# Substitutions in a minibinder against a CSD domain-containing protein

The target is a CSD domain-containing protein.

Target sequence: MSNEQYQGKVKQYNADKGYGFIACPEGEVFFHISDFPADGIEPKRNDRVKFNVVKNGNKFKAVKIERVEDQSAKAKKSKVAAHNQSITSSLLSNFRR

Starting minibinder sequence: SIDRVIRFLERYSPEAARSLRRVRDRLSPDNQARLGAIYERLRRQGRAASPKAILREIGDLGFDVYMENGIEALDAVMDAARVIIEVYAQ

Computed backbone of the complex, before any changes:
């Protein structure tokens, strides 16, 4: 397993099923919501992220995913925090009811 | 067993059952057993199950299915897990 950190953009995320893919120069990288920060902010298409990669064969899994903060991300964070509180909480709250 | 999962899905989401049945024979015996184990754990524990642990197991299974069998199988397995959570962990 490499400790090398990669950067990419969330290409797609299936919120109902909790998985998605990150596009980067190295290819498409699978992720599951359990590897995203548990901060209530849902992955969105075009989110910029940094992550470590686990490779098996010709497929990649993203782990230790963190958002890359910039000017656009700060404005988005303010707006998204109000929106995203429900989606990650909804998946997790199914276990608490 | 994965057949128990399929019978469960037929009751709660026939579409999820159809999708999982379509890919079932392509899933390795180990991955079939892992999905069955997730089902049995949630059926027995319900709301008492640790959400972090269950979601991590589902994610690990999902990646292995994606690696071995591609996107259609991944989607069917993750859809099955979603229905199981909706029924037993709410």
């Amino acid at each position: 397993m490499s400790n090398e950190q990669y950067q990419g953009k969330v290409k797609q995320y299936n919120a109902d099923k909790g998985y998605g893919f990150i596009a980067c120069p190295e290819g498409e990288v699978f992720f599951h919501i359990s590897d995203f920060p548990a901060d209530g902010i849902e992955p969105k298409r075009n989110d910029r992220v940094k992550f470590n990669v686990v490779k098996n064969g010709n497929k990649f899994k993203a782990v230790k995913i963190e958002r890359v903060e910039d000017q656009s991300a700060k404005a988005k964070k303010s707006k998204v925090a109000a929106h995203n509180q429900s989606i990650t909480s909804s998946l997790l709250s199914n276990f608490r009811r | 067993s994965i057949d128990r999962v399929i019978r469960f899905l037929e009751r709660y989401s026939p579409e999820a059952a159809r999708s999982l049945r379509r890919v079932r024979d392509r899933l390795s015996p180990d991955n079939q057993a892992r999905l069955g184990a997730i089902y049995e754990r949630l059926r027995r524990q319900g709301r008492a199950a640790s959400p972090k642990a269950i979601l991590r197991e589902i994610g690990d299974l999902g990646f292995d299915v994606y690696m071995e069998n591609g996107i259609e199988a991944l989607d069917a397995v993750m859809d099955a897990a979603r229905v199981i959570i909706e029924v037993y962990a709410q």

All structures and binding effects described here are computed predictions, not measurements.

1. Compared with the starting design, the substitution K52R is computed to be about neutral for binding. Binder position 52 lies in helix 4, and neither lysine nor arginine makes a lasting contact with the target from there. The exchange also keeps the positive charge, so the target probably sees little difference. The starting sequence remains the working design.

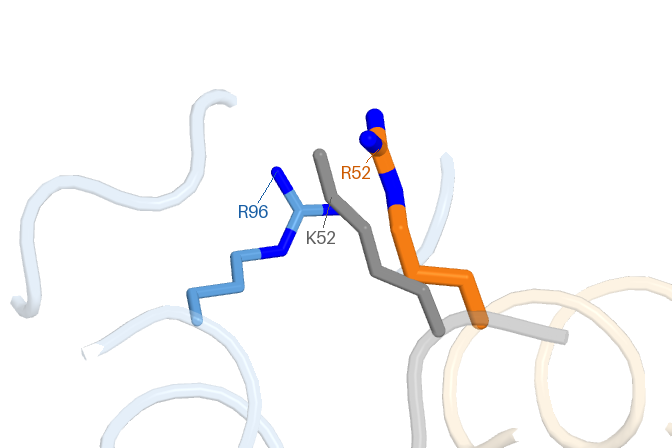
Binder K52R with target R96, showing the old side chain in gray, the new one in orange and the target residue in blue. Throughout, dashed lines are the polar contacts of just the one model drawn; the text goes by what most predictions agree on, which may be fewer bonds.

2. The binder is altered by P51E and Q90N, and its predicted grip on the target tightens. In helix 4, P51 rests against target F95, whereas E51 has no steady partner. Position 90, in the terminal loop, has none before or after. The gains appear elsewhere: the backbone of binder L55 forms a hydrogen bond to target H32, and binder M78 packs against the same histidine. Removing the rigid proline may let helix 4 settle differently, but neither substitution can be credited alone. Both are carried forward in the new working design.

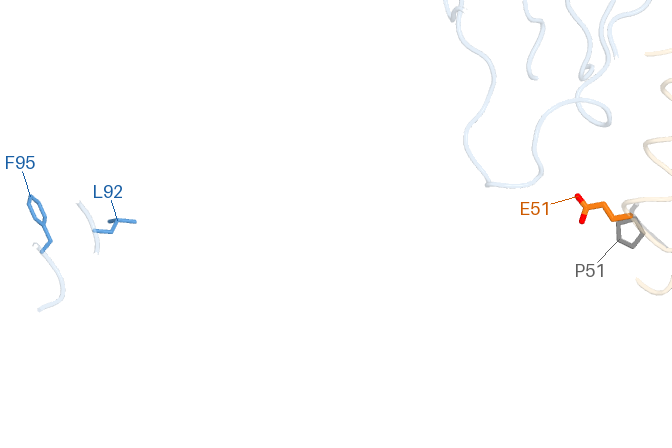
Binder P51E with target L92 and F95.

3. K52R, now made in this new background, is predicted to bind more loosely than the working design. K52 has no steady contact, and R52 only grazes target S34 and A38. Meanwhile, target H32 loses both its hydrogen bond to the binder's L55 backbone and its packing with binder M78, which may account for the decline. A substitution that is neutral in one sequence can be costly in a close relative. K52 stays.

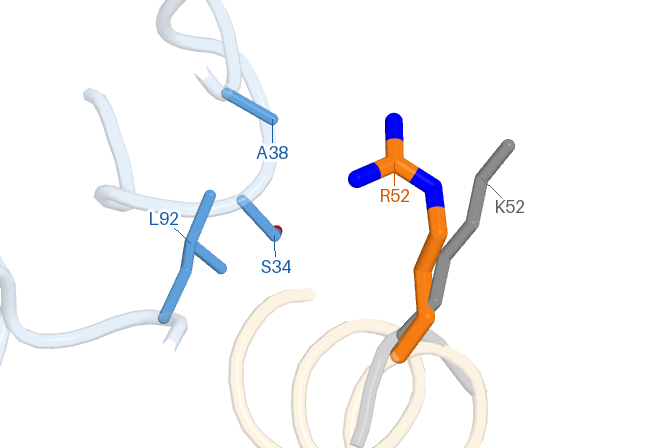
Binder K52R with target S34, A38 and L92.

4. For Y66W with D79Y, the predicted consequence for complex formation is little or no difference. In helix 4, W66 lies against target F21, F30 and K59 just as the tyrosine does, and in helix 5, Y79 keeps the aspartate's contact with target K17. Binder M67, L74 and R82 pick up interactions with target K59, F21 and the D16 backbone, respectively, while binder M78 leaves target H32. Another large aromatic residue seems acceptable at 66, at least in this pairing, but the mutant is not adopted.

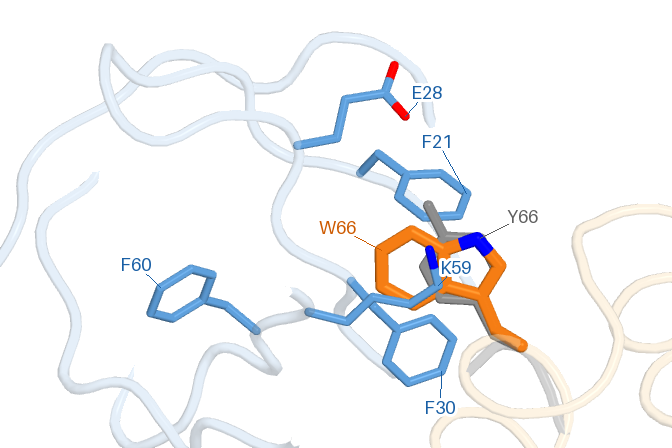
Binder Y66W with target F21, E28, F30, K59 and F60, the old binder superimposed on the new pose.

5. Set against the working design, L74M is computed to be negative for binding. L74, in helix 5, sits against target Y19 and F30, and methionine touches both while also reaching target F21. However, the binder's L55 backbone hydrogen bond and M78 contact with target H32 disappear. The longer, more flexible side chain may gain its extra neighbor at the expense of the fit nearby. Leucine is kept.

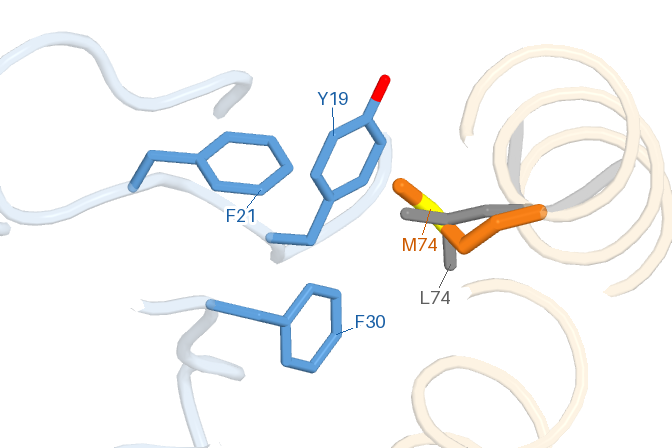
Binder L74M with target Y19, F21 and F30.

6. The binder receives I71K, and its modelled hold on the target loosens greatly. I71, in helix 5, packs against the ring of target F21, while lysine leaves that ring and only brushes target Q12 and Y19. Binder M78 also shifts from target H32 to K17, and binder D75 stops packing against that lysine. The likely problem is that a charged, flexible side chain is a poor cover for an aromatic surface. I71 is retained.

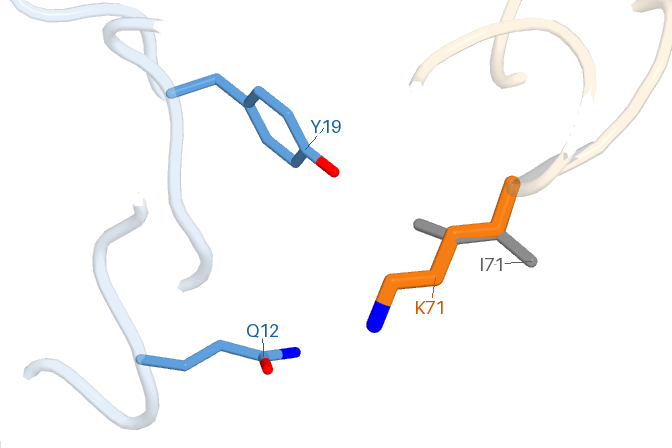
Binder I71K with target Q12 and Y19, the old binder superimposed on the new pose.

7. The F63Y mutant is expected to bind less tightly than the working design. From helix 4, F63 nestles among target F30, N56, K59, F60 and K61, and tyrosine keeps only F30 and K61 of these. Its added hydroxyl may be hard to accommodate where the plain ring fits. The binder's L55 backbone hydrogen bond is lost too. A new salt bridge from binder E51 to target R96 and a contact from binder M67 to target K59 do not compensate, so F63 stays.

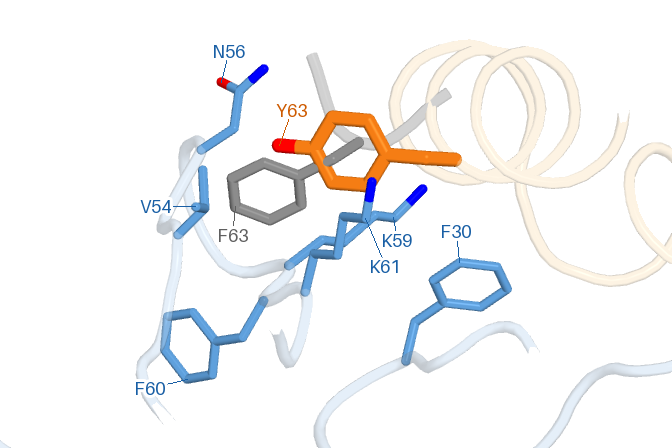
Binder F63Y with target F30, V54, N56, K59, F60 and K61.

8. Combining I58S with M78D brings a large predicted loss in complex formation. In the working design, I58 of helix 4 lightly touches target H32, and M78 of helix 5 packs against target Y19 and H32. The mutant cannot be placed on the target with confidence, so its contacts are unknown. Replacing two hydrophobic residues with short polar ones could spoil the interface or the packing between the binder's own helices, and their effects cannot be separated. Neither is kept.

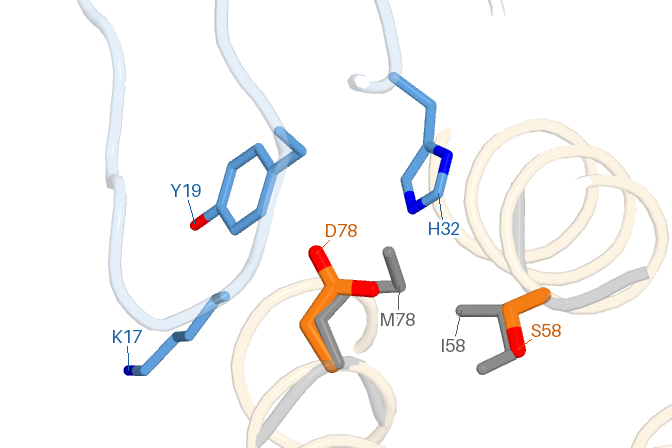
Binder M78D and I58S, overlaid on the earlier design's pose, with target K17, Y19 and H32.

9. Relative to the working design, Y66R is computed to be strongly negative for binding. Y66 lies against target F21, F30 and K59, whereas the arginine mutant has no reliable bound arrangement. An aromatic ring can pack with both phenylalanines and with the hydrocarbon stem of the lysine. Arginine probably fits that surface less well and would bring a positive charge close to target K59. Tyrosine remains.

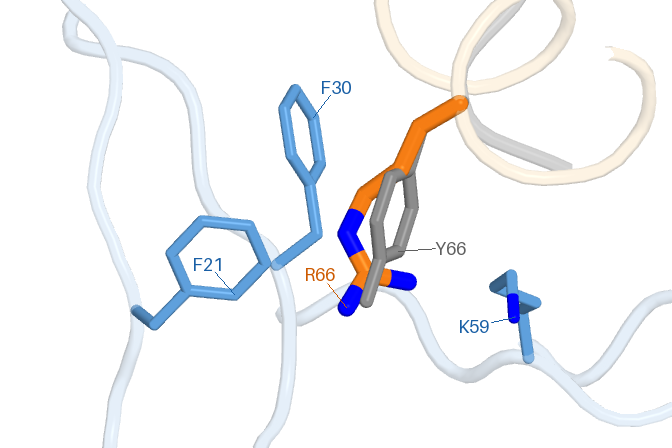
Binder Y66R, overlaid on the earlier design's pose, with target F21, F30 and K59.

10. The binder is changed by G62Y and F63Y, and its predicted grip becomes much weaker. G62, in helix 4, just reaches target F30, next to the extensive packing of binder F63. No trustworthy complex emerges for the mutant. Because F63Y alone does less harm, the tyrosine at 62 appears to add to the damage, plausibly by forcing a large ring into a space suited to glycine. The working design is unchanged.

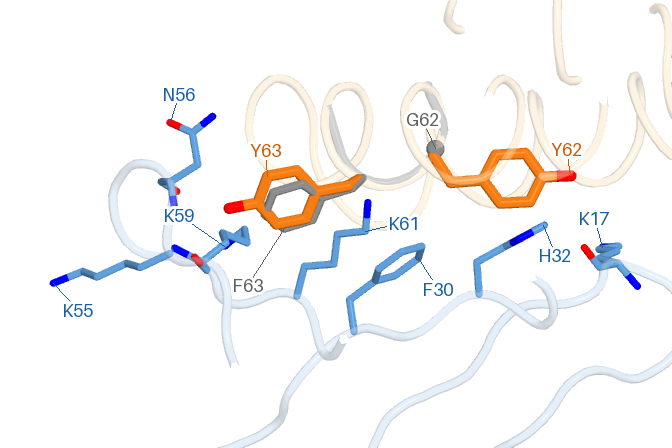
Binder F63Y and G62Y, overlaid on the earlier design's pose, with target residues including F30, H32, N56, K59 and K61.

11. With F63S and M67D, both in helix 4, binding is predicted to be looser than in the working design. S63 still touches target F30 and K61 and forms hydrogen bonds with target N56, but gives up the ring's packing against N56, K59 and F60. D67 keeps the methionine's contact with target N56, adds target G57 and hydrogen bonds to the target backbone at N58 and K59. Binder I58 also settles against target H32. The new polar bonds apparently do not repay the loss of nonpolar packing, although the two substitutions are not isolated. Both are dropped.

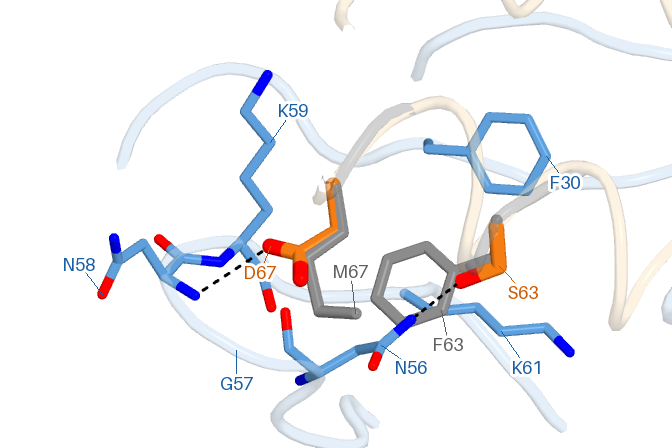
Binder F63S and M67D with target F30, N56, G57, N58, K59 and K61, the old binder superimposed on the new pose.

12. For F63M, the modelled effect on complex formation is a large loss. The phenylalanine contacts target F30, N56 and K59 through K61, while the methionine mutant finds no dependable placement. Methionine is hydrophobic too, so this suggests that the site rewards the flat, rigid shape of the ring as well as its nonpolar character. F63 is kept.

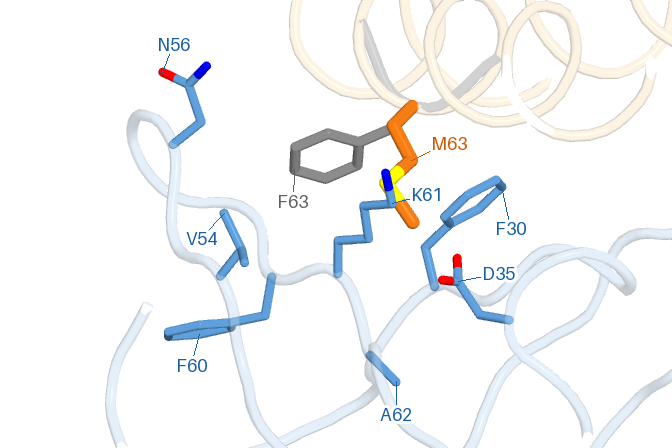
Binder F63M, overlaid on the earlier design's pose, with target residues including F30, V54, N56, F60 and K61.

13. Against the working design, G59H with M67H is computed to be very unfavorable for binding. In helix 4, G59 skims target F30 and H32, and M67 leans on target N56. The mutant's position on the target is too uncertain for new contacts to be read. A histidine at 59 might crowd the target's rings where the helix passes close, but the histidine at 67 may also contribute. Neither goes forward.

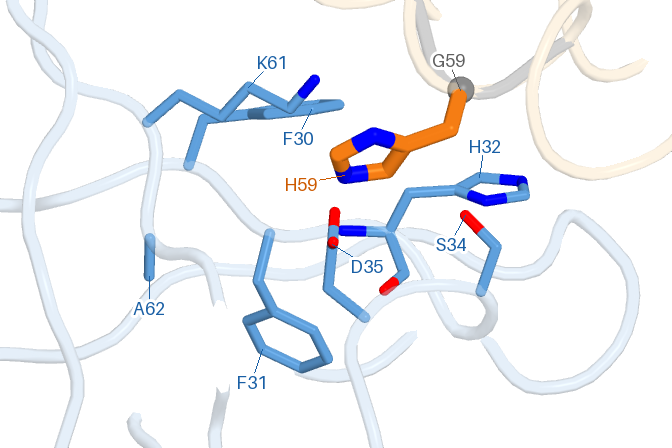
Binder G59H, overlaid on the earlier design's pose, with target residues including F30, H32, D35 and K61.

14. The binder takes on R82F, and its computed hold on the target weakens sharply. Both side chains, in helix 5, pack against target D16, and the mutant even adds contacts from binder M67 to target K59 and from binder M78 to target K17. The contacts therefore do not explain the result. One possibility is that the acidic D16 favors a positively charged neighbor over a nonpolar ring. R82 stays.

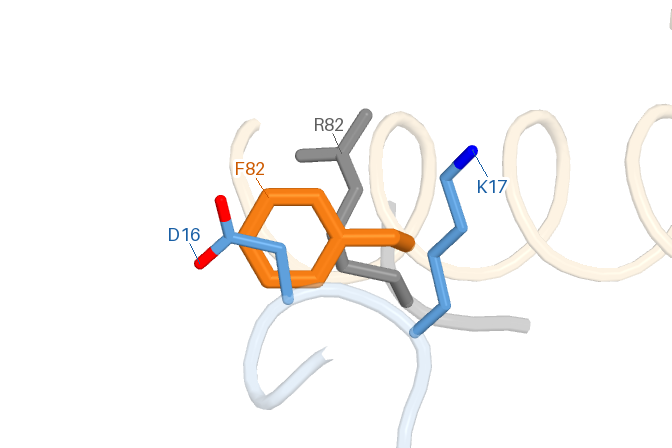
Binder R82F with target D16 and K17.

15. The mutant carrying G59R and Y66F is expected to bind far more loosely than the working design. Beforehand, G59 lies lightly against target F30 and H32, and Y66 packs with target F21, F30 and K59. Afterward, no convincing bound structure is found. Y66F keeps the ring and removes only a hydroxyl, so the long, charged residue at 59 is the likelier cause, though this pair cannot establish that. Both are set aside.

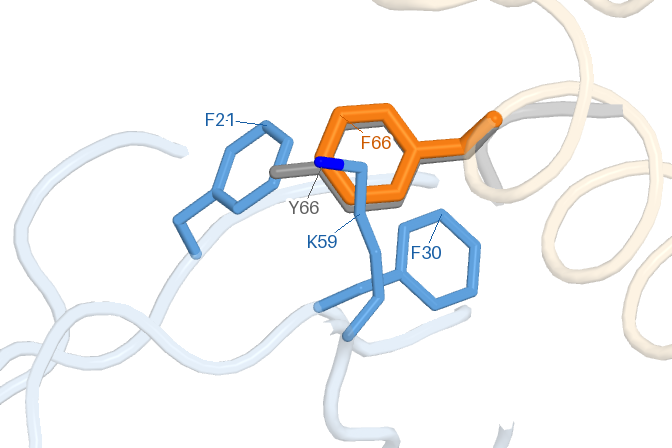
Binder Y66F, overlaid on the earlier design's pose, with target F21, F30 and K59.

16. G59A on its own produces a large predicted loss in complex formation. Where glycine only skims target F30 and H32, alanine presses on H32, and that histidine loses its hydrogen bond to the binder's L55 backbone. A new contact between binder M67 and target K59 does not offset this. Even a methyl group seems to obstruct the close approach of helix 4, which agrees with the mutants containing histidine or arginine here. G59 is retained.

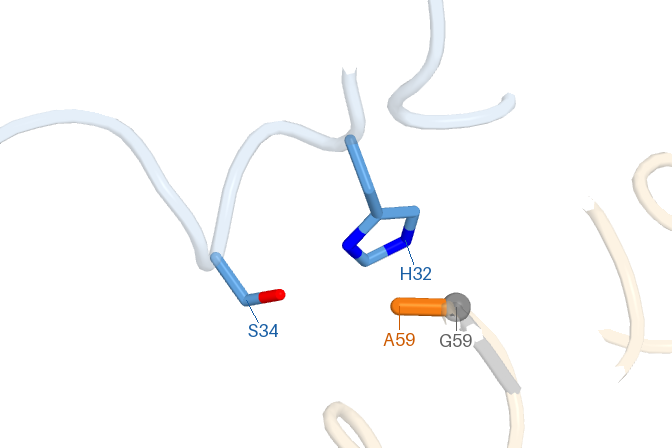
Binder G59A with target H32 and S34, the old binder superimposed on the new pose.

17. Compared with the working design, F63L with D75E is computed to be strongly detrimental to binding. Leucine removes the ring that packs among target F30, N56 and K59 through K61. In helix 5, D75 makes a salt bridge with target K17 and a hydrogen bond to target Y19, and glutamate carries the same charge one carbon farther out. The mutant yields no reliable complex, and either change in shape could be responsible. Neither is adopted.

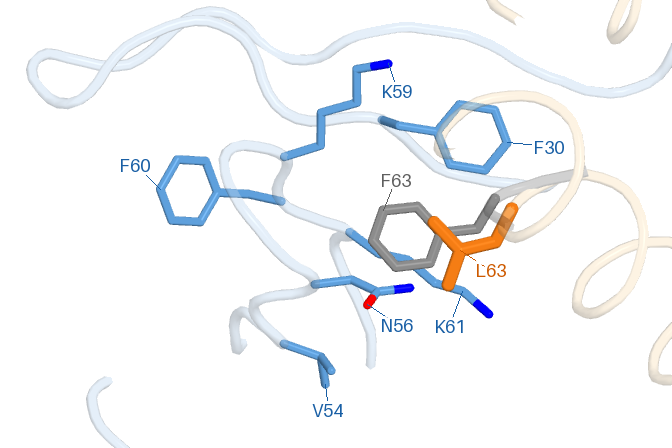
Binder F63L with target F30, V54, N56, K59, F60 and K61.

18. The binder is modified by R56S and L74F, and its predicted grip slackens greatly. In the working design, R56 of helix 4 only brushes target S34, while L74 packs against target Y19 and F30. How the mutant would sit on the target is unresolved. Phenylalanine may be too bulky at 74, and serine cannot form the salt bridge that R56 makes with target D35 in the starting design. The shares of the two are unknown, and both are discarded.

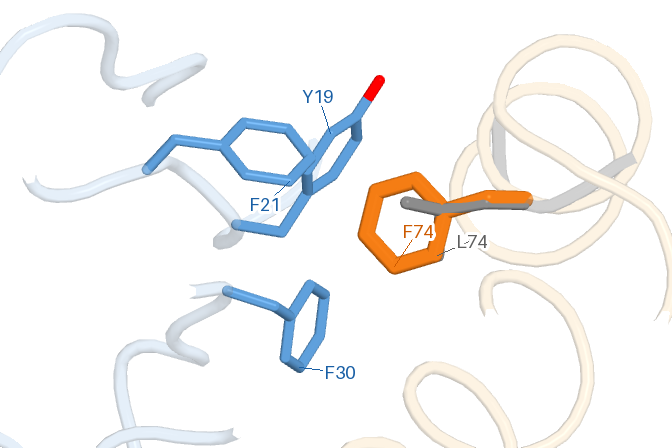
Binder L74F, overlaid on the earlier design's pose, with target Y19, F21 and F30.

19. The M67A mutant is predicted to bind far more tightly than the working design. M67 rests on target N56, but the smaller alanine packs against both N56 and K59. Nearby, binder F63 gains contact with target K55 and binder D64 forms a hydrogen bond to target N56, although binder M78 parts from target H32. Trimming the side chain probably lets this stretch of the target draw closer to helix 4. This mutant becomes the working design.

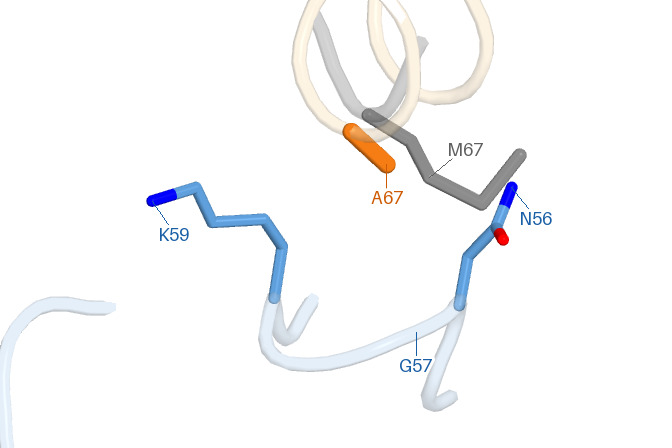
Binder M67A with target N56, G57 and K59.

The best design overall carries P51E, M67A and Q90N, and it is predicted to bind far better than the starting design, with a confidently modelled interface.

Final sequence: SIDRVIRFLERYSPEAARSLRRVRDRLSPDNQARLGAIYERLRRQGRAASEKAILREIGDLGFDVYAENGIEALDAVMDAARVIIEVYAN

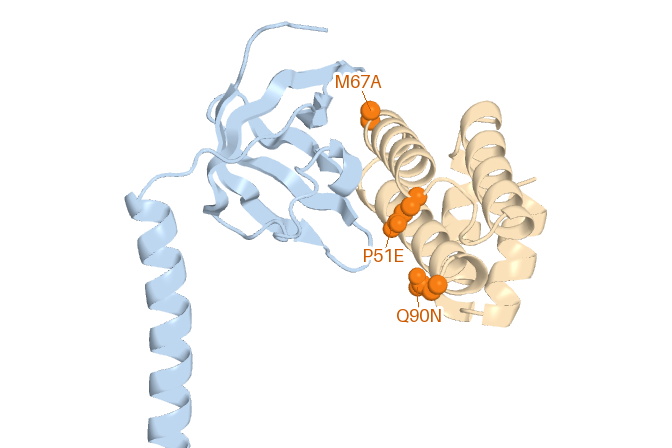
The whole final complex, with the target in pale blue, the binder in pale orange and the side chains changed by P51E, M67A and Q90N as orange spheres.

The predictions favor a binder whose helices 4 and 5 cover the target's Y19, F21, F30 and H32 with closely fitted, mostly nonpolar side chains. Binder position 63 does best as phenylalanine, lodged between target F30 and the strands bearing K55, N56 and K59 through K61. Position 66 suits tyrosine, with tryptophan tolerated alongside D79Y. Isoleucine is preferred to lysine at 71 and leucine to methionine at 74, while binder L55 and M78 complete the hydrophobic face.

Small residues appear to matter as much as large ones. The predictions favor glycine at binder position 59, probably glycine at 62, and alanine at 67. Around this core, the final model pairs binder R56 with target D35, binder D60 with target K61, binder D64 with target N56, and binder D75 with target K17 and Y19, though none of these is tested by a single substitution. At binder position 82, beside target D16, arginine is strongly preferred to phenylalanine.

The changes to avoid, by these predictions, are added bulk where helix 4 runs close to the target, charged residues in place of those covering the target's aromatic rings, and replacement of binder F63 even by similar residues. Extra contacts alone are a poor guide, since several mutants gain them and are still predicted to bind more weakly.